# Nanobody replacements at the surface of a YgiT-type zinc finger protein

The target, a bacterial YgiT-type zinc finger domain-containing protein or one domain of it: MGSAIRETYSEQHVTYTLEMDGKFYIVEHVPARVCLETGEQYFAPETVENIQKIIWGQRKPVKVIETPVYEFGLVATHP

The starting nanobody (VHH): EVQLVESGGGLVKPGGSLRLSCAASGFTISDYIMAWFRQAPGKEREFVSAITAGGSTFYADSVKGRFTISRDNAKNSLYLQMNSLRAEDTAVYYCARHSLRWGFSSSSGKVYWGQGTLVTVSS

Backbone model:
Amino acid sequence: MGSAIRETYSEQHVTYTLEMDGKFYIVEHVPARVCLETGEQYFAPETVENIQKIIWGQRKPVKVIETPVYEFGLVATHP
Amino acid sequence: EVQLVESGGGLVKPGGSLRLSCAASGFTISDYIMAWFRQAPGKEREFVSAITAGGSTFYADSVKGRFTISRDNAKNSLYLQMNSLRAEDTAVYYCARHSLRWGFSSSSGKVYWGQGTLVTVSS
Repeated sequence: MGSAIRETYSEQHVTYTLEMDGKFYIVEHVPARVCLETGEQYFAPETVENIQKIIWGQRKPVKVIETPVYEFGLVATHP
Repeated sequence: EVQLVESGGGLVKPGGSLRLSCAASGFTISDYIMAWFRQAPGKEREFVSAITAGGSTFYADSVKGRFTISRDNAKNSLYLQMNSLRAEDTAVYYCARHSLRWGFSSSSGKVYWGQGTLVTVSS
């Protein structure tokens, strides 16, 4: 990709996911600057602090979802 | 290589104090959200305290007013001062680094854990 010098950013809202001890925490609508060429996401210091406050503060989740979990494995063939 | 090494655990009587330390290497702790968690026997690991890259601090309700999180950026170390200890504070305490930092970050975060240090509060 020949865009290393040119960077174009869009202000977007993205979903941040944290996996901890087999649990997933989802923070929706997080403001981010997104590099259009690479998809890389950049969070402001204020945004990073707010994510922490949401996950570890006293805020109750707005919803809890069930997510299917699959184990990767080989398909066995029987004679 | 990223390492987190906890120390300072031990046996202490109720009402006593301990100071836990976490020496970090392989990264700069002031760039990340750093935290303490604990796990009592037979229980899930639970949040104790966190300090953000910007220096804001957070505490679980059960430890507010008794525990203080801090860091020393020159020593690249995280601390937990534990005062007025109670039997229910008995647990293995873990230093943790979240992958989230300001600037570039993945939208999918993980936690890096230390090996833990045991704190026992008993008469």

The site combines a target helix that carries P45, V48, E49, I51, Q52, K53 and W56, strand segments at T15–M20 and E40–Y42, and neighboring residues such as F43. Numbering runs sequentially along each chain and follows no antibody scheme. All structures and outcomes here are a structural model's predictions, plausible but untested by experiment.

## The binder's three loops

The starting design has no reliable placement on the target, so its residues have no assignable contacts. What happens when L100V shortens a leucine in its CDR3?

Prediction: The design ranks worse than the start and also lacks a reliable placement. Valine branches closer to the backbone and reaches less far, which may suit this position poorly.

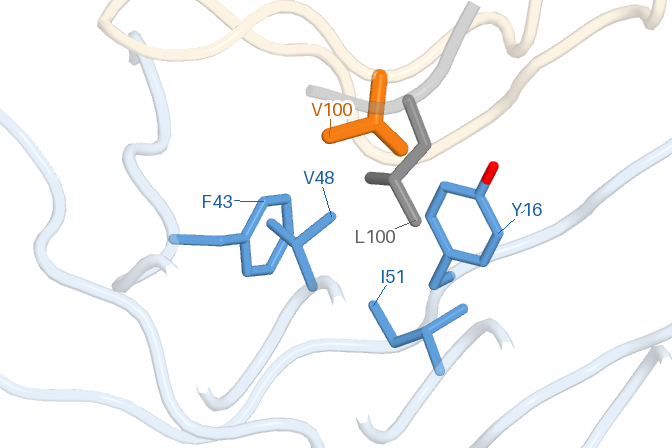
L100V, with the old side chain in gray, the new one in orange, and target Y16, F43, V48 and I51 in blue. Each close-up shows one of several predicted models, with close polar atoms joined by dashes; the text goes by what most predictions agree on, which may be fewer bonds.

G109Q gives a CDR3 glycine a long polar side chain. How does this compare with the start?

Prediction: It scores below the start, with the pose still uncertain. Glycine permits backbone shapes that other residues disfavor, and the loop may need that freedom.

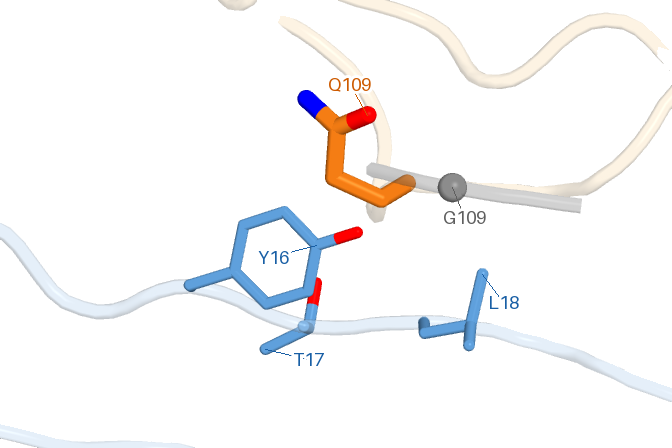
G109Q beside target Y16, T17 and L18.

In CDR1, I33Y exchanges a branched aliphatic side chain for a larger aromatic one. Does the ranking move?

Prediction: The two rank about the same, and I33 stays. No trustworthy pose emerges to show what tyrosine touches.

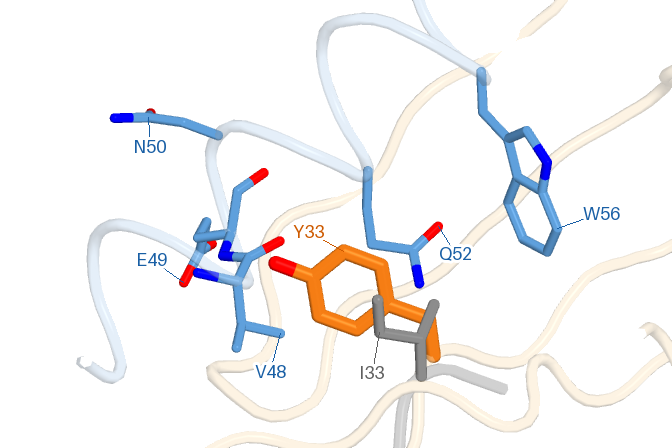
I33Y with target V48, E49, N50, Q52 and W56.

How does binder position 109 respond to a hydrophobic side chain, as in G109L?

Prediction: This design ranks lower than the start and remains unplaced. Since polar glutamine and nonpolar leucine both lose, the likely problem is giving up glycine.

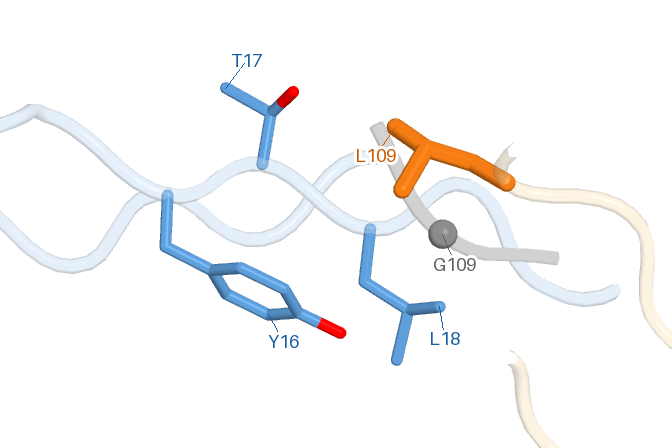
G109L beside target Y16, T17 and L18.

L100Y puts a ring with a hydroxyl group in place of the CDR3 leucine. What follows?

Prediction: The replacement is predicted to destabilize the complex. With the pose unresolved, a mismatch of shape or polarity is only a guess.

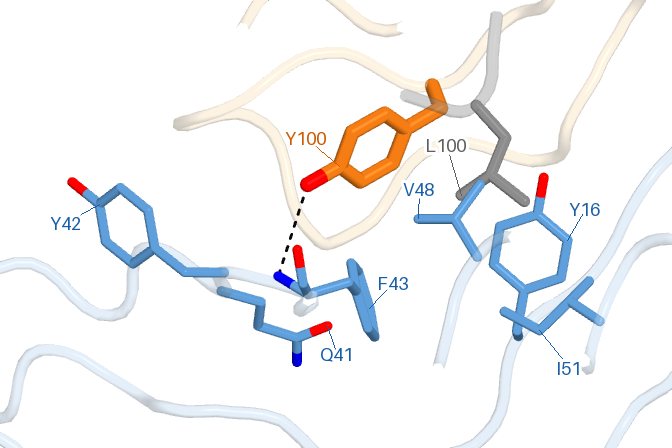
L100Y among target Y16, Q41, Y42, F43, V48 and I51.

In CDR2, S56T keeps a hydroxyl and adds a methyl group. Where does this design land?

Prediction: It scores roughly level with the start, so S56 is kept. The chemical change is modest, and the binder's placement stays in doubt.

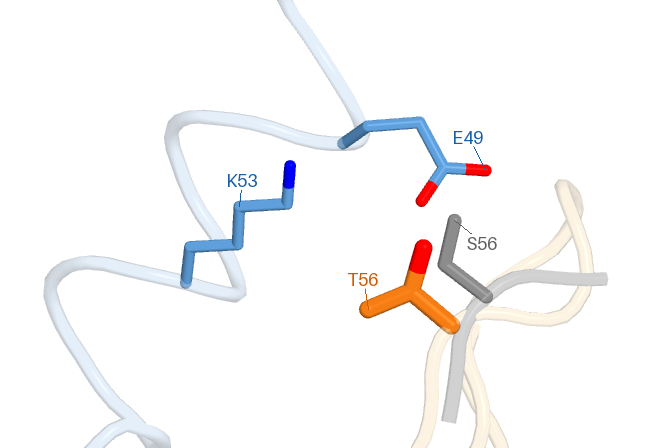
S56T with target E49 and K53.

## The middle of CDR3

G103A adds a methyl group to another glycine of the starting binder. What is the effect?

Prediction: Alanine ranks worse, again without a dependable pose. It may restrict a bend in the loop, but there are no contacts to confirm that.

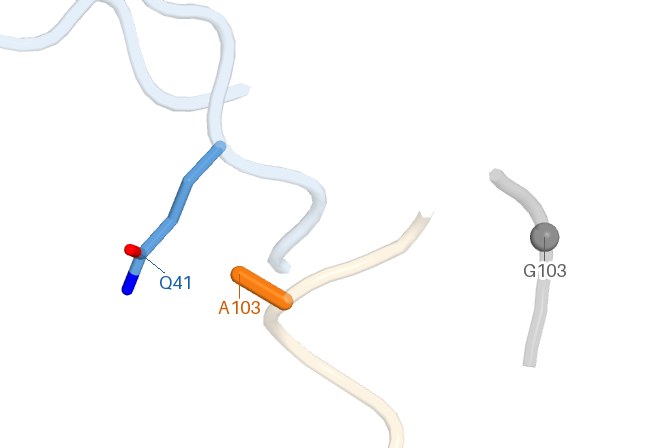
G103A near target Q41, with the old binder laid onto the new pose.

F104K trades an aromatic ring, whose contacts are unknown, for a flexible, positively charged side chain. How does the binder fare?

Prediction: It ranks better than the start and becomes the best design so far. The complex now has a credible pose, in which binder K104 lies against target E40 and Y42 and forms a salt bridge with E40. Lysine probably suits this spot because its hydrocarbon stem can rest on the tyrosine while its tip pairs with the acid.

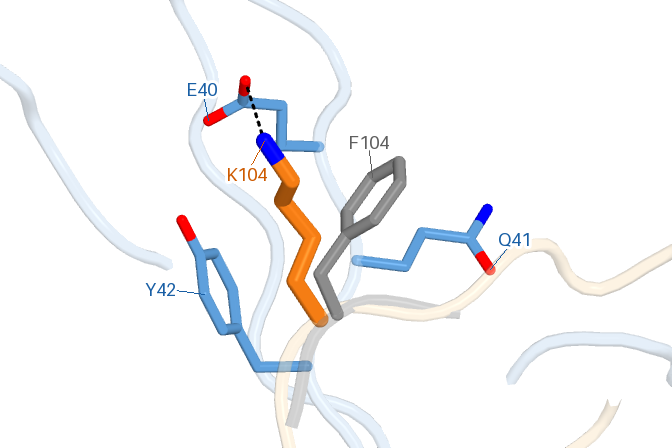
F104K with target E40, Q41 and Y42.

With F104K carried forward, what does K104T do by putting a short, neutral residue in place of the lysine that meets target E40 and Y42?

Prediction: The design scores below the lysine version, and its pose becomes unreliable. Threonine, like phenylalanine, cannot form the salt bridge, which suggests that charge and reach matter more than simply removing the ring.

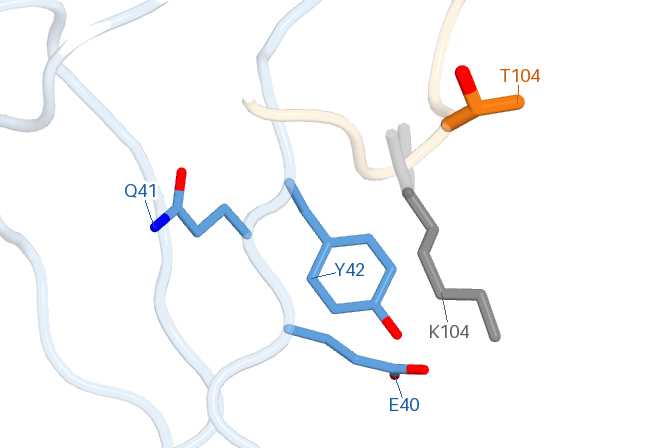
K104T with target E40, Q41 and Y42.

In the best design so far, binder L100 nestles among target Y16, F43, V48 and I51. What if L100G removes its side chain?

Prediction: The design ranks far lower and can no longer be placed with confidence. Glycine presumably leaves this hydrophobic patch uncovered and loosens the loop.

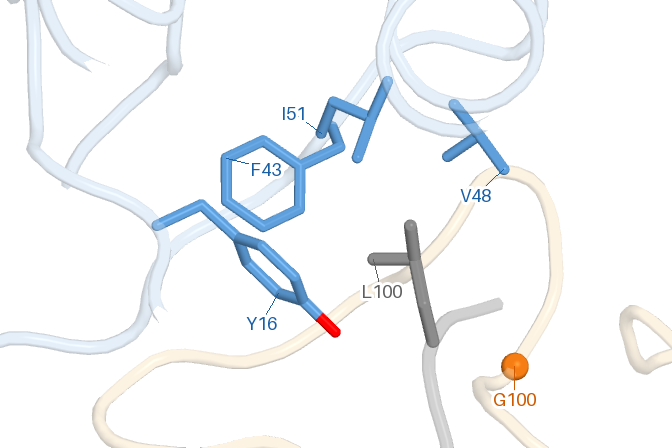
L100G laid onto the earlier design's pose, with target Y16, F43, V48 and I51.

## CDR3 along the target's strands

Binder S108 only grazes target Y16 and T17. How does the longer amide side chain of S108Q affect the ranking?

Prediction: The design ranks higher, and S108Q joins F104K in the best design so far. Q108 itself still only brushes the same residues. Elsewhere, the backbone of binder A53 gains a hydrogen bond to target Q52, binder F58 meets target W56 and G57, and binder L100 loses contact with target F43. The local contacts do not explain the gain, though a shift in how the nanobody sits might.

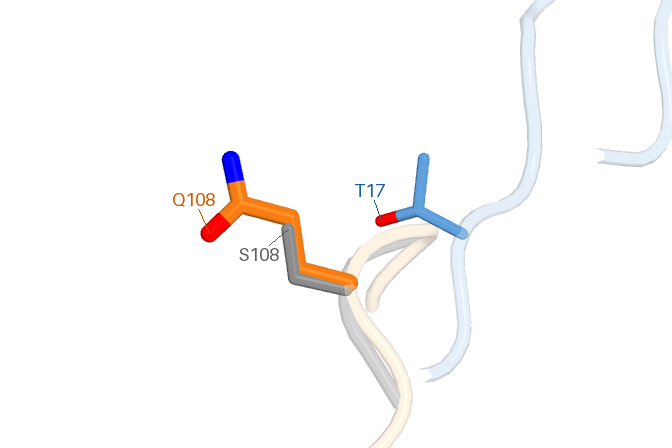
S108Q beside target T17.

Binder G109 forms backbone-to-backbone hydrogen bonds with target T17 and E19. What comes of adding just a methyl group through G109A?

Prediction: The replacement is predicted to destabilize the complex greatly, and no dependable pose remains. The backbone pairing likely requires either glycine's flexibility or the close approach it allows.

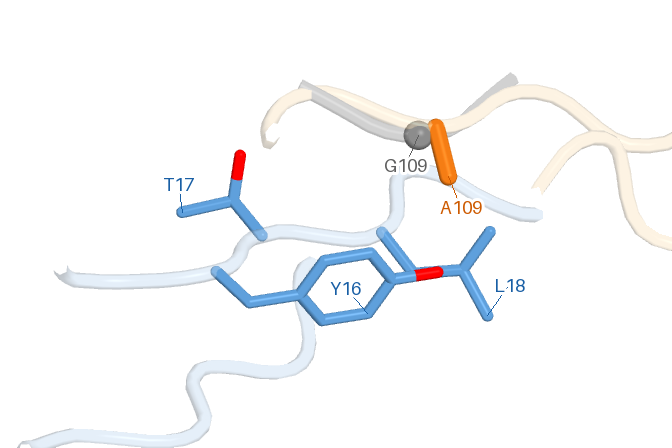
G109A beside target Y16, T17 and L18.

Binder S105 pairs its backbone with that of target Q41 and rests against target F43. How does S105Y compare?

Prediction: It scores far below the best design so far, with an uncertain placement. Although aromatic rings often pack well together, tyrosine is probably too bulky here for the backbones to stay paired.

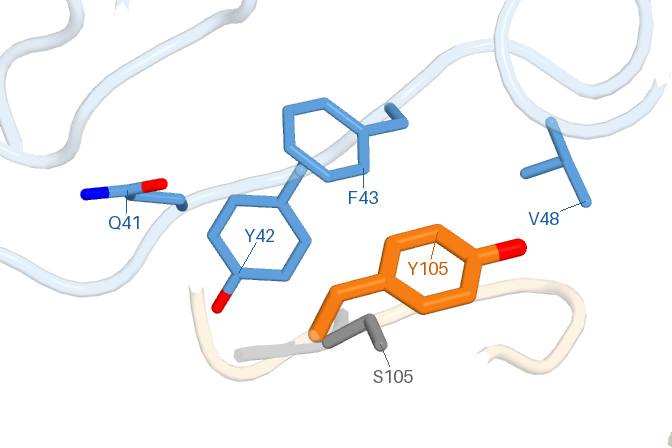
S105Y with target Q41, Y42, F43 and V48.

## CDR2 and CDR1 against the target's helix

In CDR2, F58 lies over target K53, W56 and G57. What happens when F58T replaces the ring with a small polar group?

Prediction: The ranking is essentially unchanged, and F58 stays. T58 makes only glancing contact with target Q52 and K53. Binder I33 also loses its contact with target W56, and binder A53 its hydrogen bond to target Q52. These interactions apparently contribute little in this design, or something unseen offsets their loss.

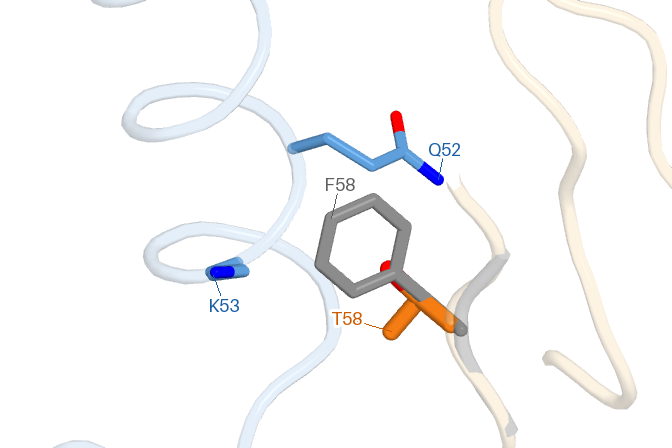
F58T with target Q52 and K53, the old binder laid onto the new pose.

In CDR1, I33 touches target Q52 and W56. Where does the design rank when I33A trims it to a methyl group?

Prediction: It ranks far better, and I33A is carried forward with F104K and S108Q. A33 touches Q52 but not W56, which now meets binder A35 and V111, while binder T52 settles against target K53. The hydrogen bond from binder S56 to target E49 disappears, as does contact between binder H98 and target L18. A small residue probably lets the helix seat more closely, something neither isoleucine nor the earlier tyrosine would offer.

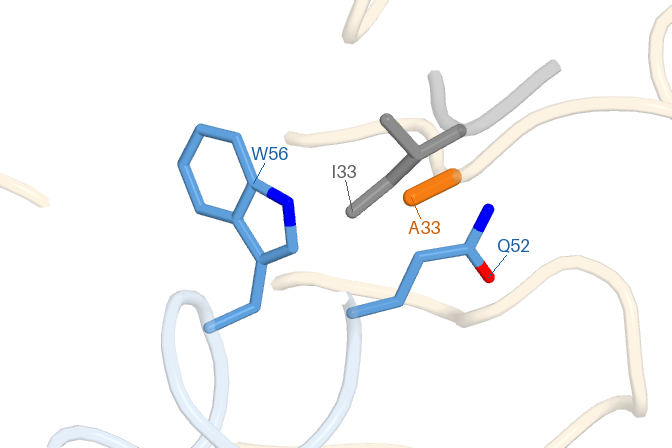
I33A with target Q52 and W56.

## Around the helix and the neighboring strand

In CDR3, W102 rests on target P45. What does the smaller ring of W102Y change?

Prediction: The design scores on a par with the best design so far, which keeps W102. Tyrosine contacts target P45 and V48, and the backbone of binder Y59 gains a hydrogen bond to target Q58. Either aromatic face seems adequate to cover the proline.

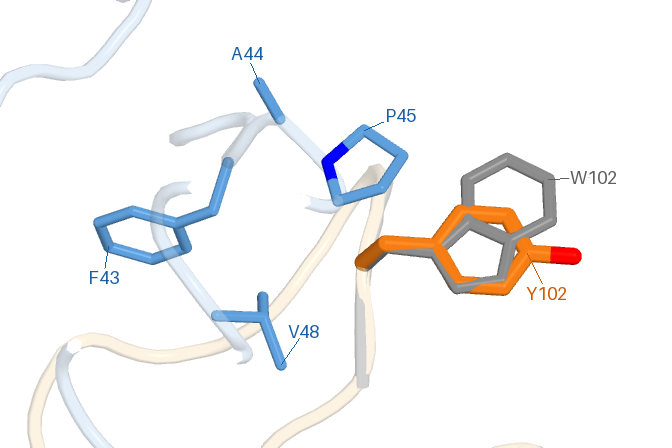
W102Y with target F43, A44, P45 and V48.

G109N places asparagine where the binder's backbone pairs with target T17 and E19. How does this design rank?

Prediction: It ranks far worse. N109 contacts target Y16 and T17, hydrogen-bonds to the T17 backbone and keeps the pairing with E19. However, binder S107 loses its contact with target Y16, its backbone pairing with T17 and its hydrogen bond to Q41. Gains at binder S56, H98 and S105 do not compensate. A side chain at 109 seems to disturb the adjoining segment, consistent with the losses for glutamine, leucine and alanine.

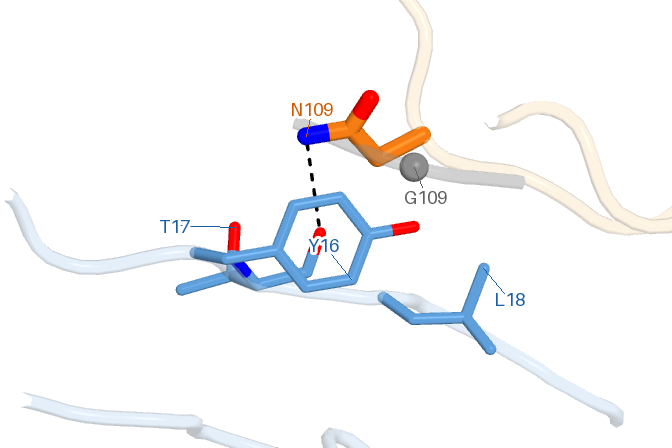
G109N beside target Y16, T17 and L18.

F58Y adds a hydroxyl to the binder ring that covers target K53, W56 and G57. What is the result?

Prediction: The two designs rank about equally, so F58 remains. Tyrosine covers the same residues, and its hydroxyl appears to find no partner on the target.

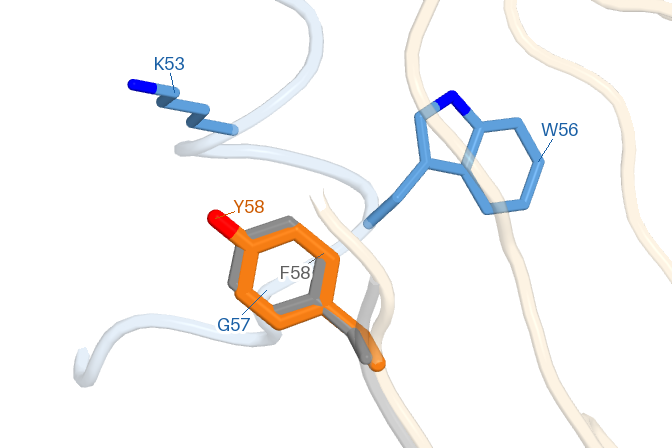
F58Y with target K53, W56 and G57.

Binder L100 now sits against target Y16, V48 and I51. How does L100F, with its larger hydrophobic side chain, fare?

Prediction: It is predicted to destabilize the complex severely, and leucine stays. F100 merely skims target V48. Together with the valine, tyrosine and glycine designs, this suggests that the patch selects for leucine's size and shape as well as its hydrophobicity.

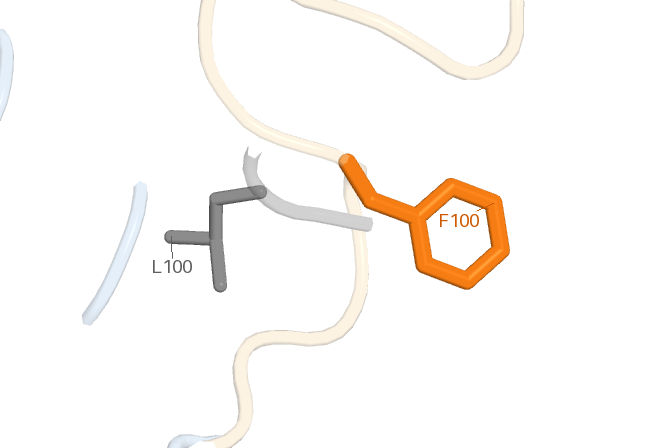
Close-up of L100F, with the old binder laid onto the new pose.

## The whole interface

The best design overall combines I33A, F104K and S108Q, ranks far higher than the start and has a confidently predicted interface.

Its sequence: EVQLVESGGGLVKPGGSLRLSCAASGFTISDYAMAWFRQAPGKEREFVSAITAGGSTFYADSVKGRFTISRDNAKNSLYLQMNSLRAEDTAVYYCARHSLRWGKSSSQGKVYWGQGTLVTVSS

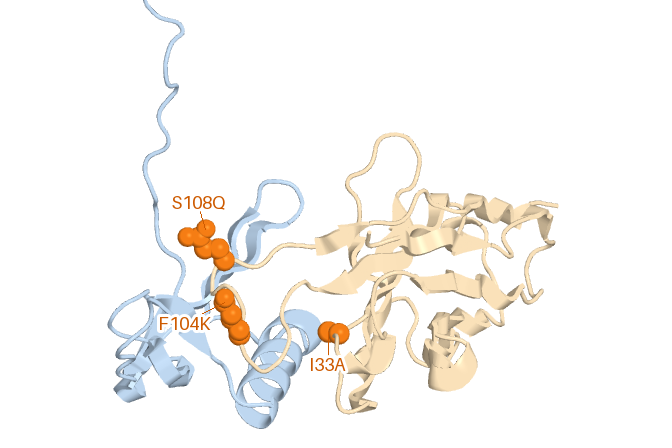
The final complex, with the target in pale blue, the binder in pale orange and side chains that differ from the start as orange spheres.

Along the target's strands, the predictions favor a CDR3 that pairs backbone to backbone: binder G103 with target F43, S105 with Q41, S107 with T17, and G109 with T17 and E19. Glycine is preferred at 103 and 109, and a small residue at 105. Within this stretch, binder position 104 favors a long, positive side chain that reaches target E40. Glutamine outranks serine at 108, for unclear reasons.

Against the helix, the predictions favor leucine at binder position 100, fitted to target Y16, V48 and I51, and alanine at 33, beside target Q52. Target W56 is then surrounded by binder A35, F37, F47, A50, F58, H98 and V111. There is latitude at binder position 58, where phenylalanine, tyrosine and threonine rank alike, and at 102, where tryptophan or tyrosine serves.

The modelled framework adds contacts that no replacement tests: binder F37 and W113 cover target M20, while binder E44 and R45 form salt bridges with target K23 and D21, respectively.

The choices to avoid in the binder, by these predictions, are side chains at 103 or 109, a bulky ring at 105, loss of the charge at 104, a large residue at 33, and a smaller or aromatic substitute for L100.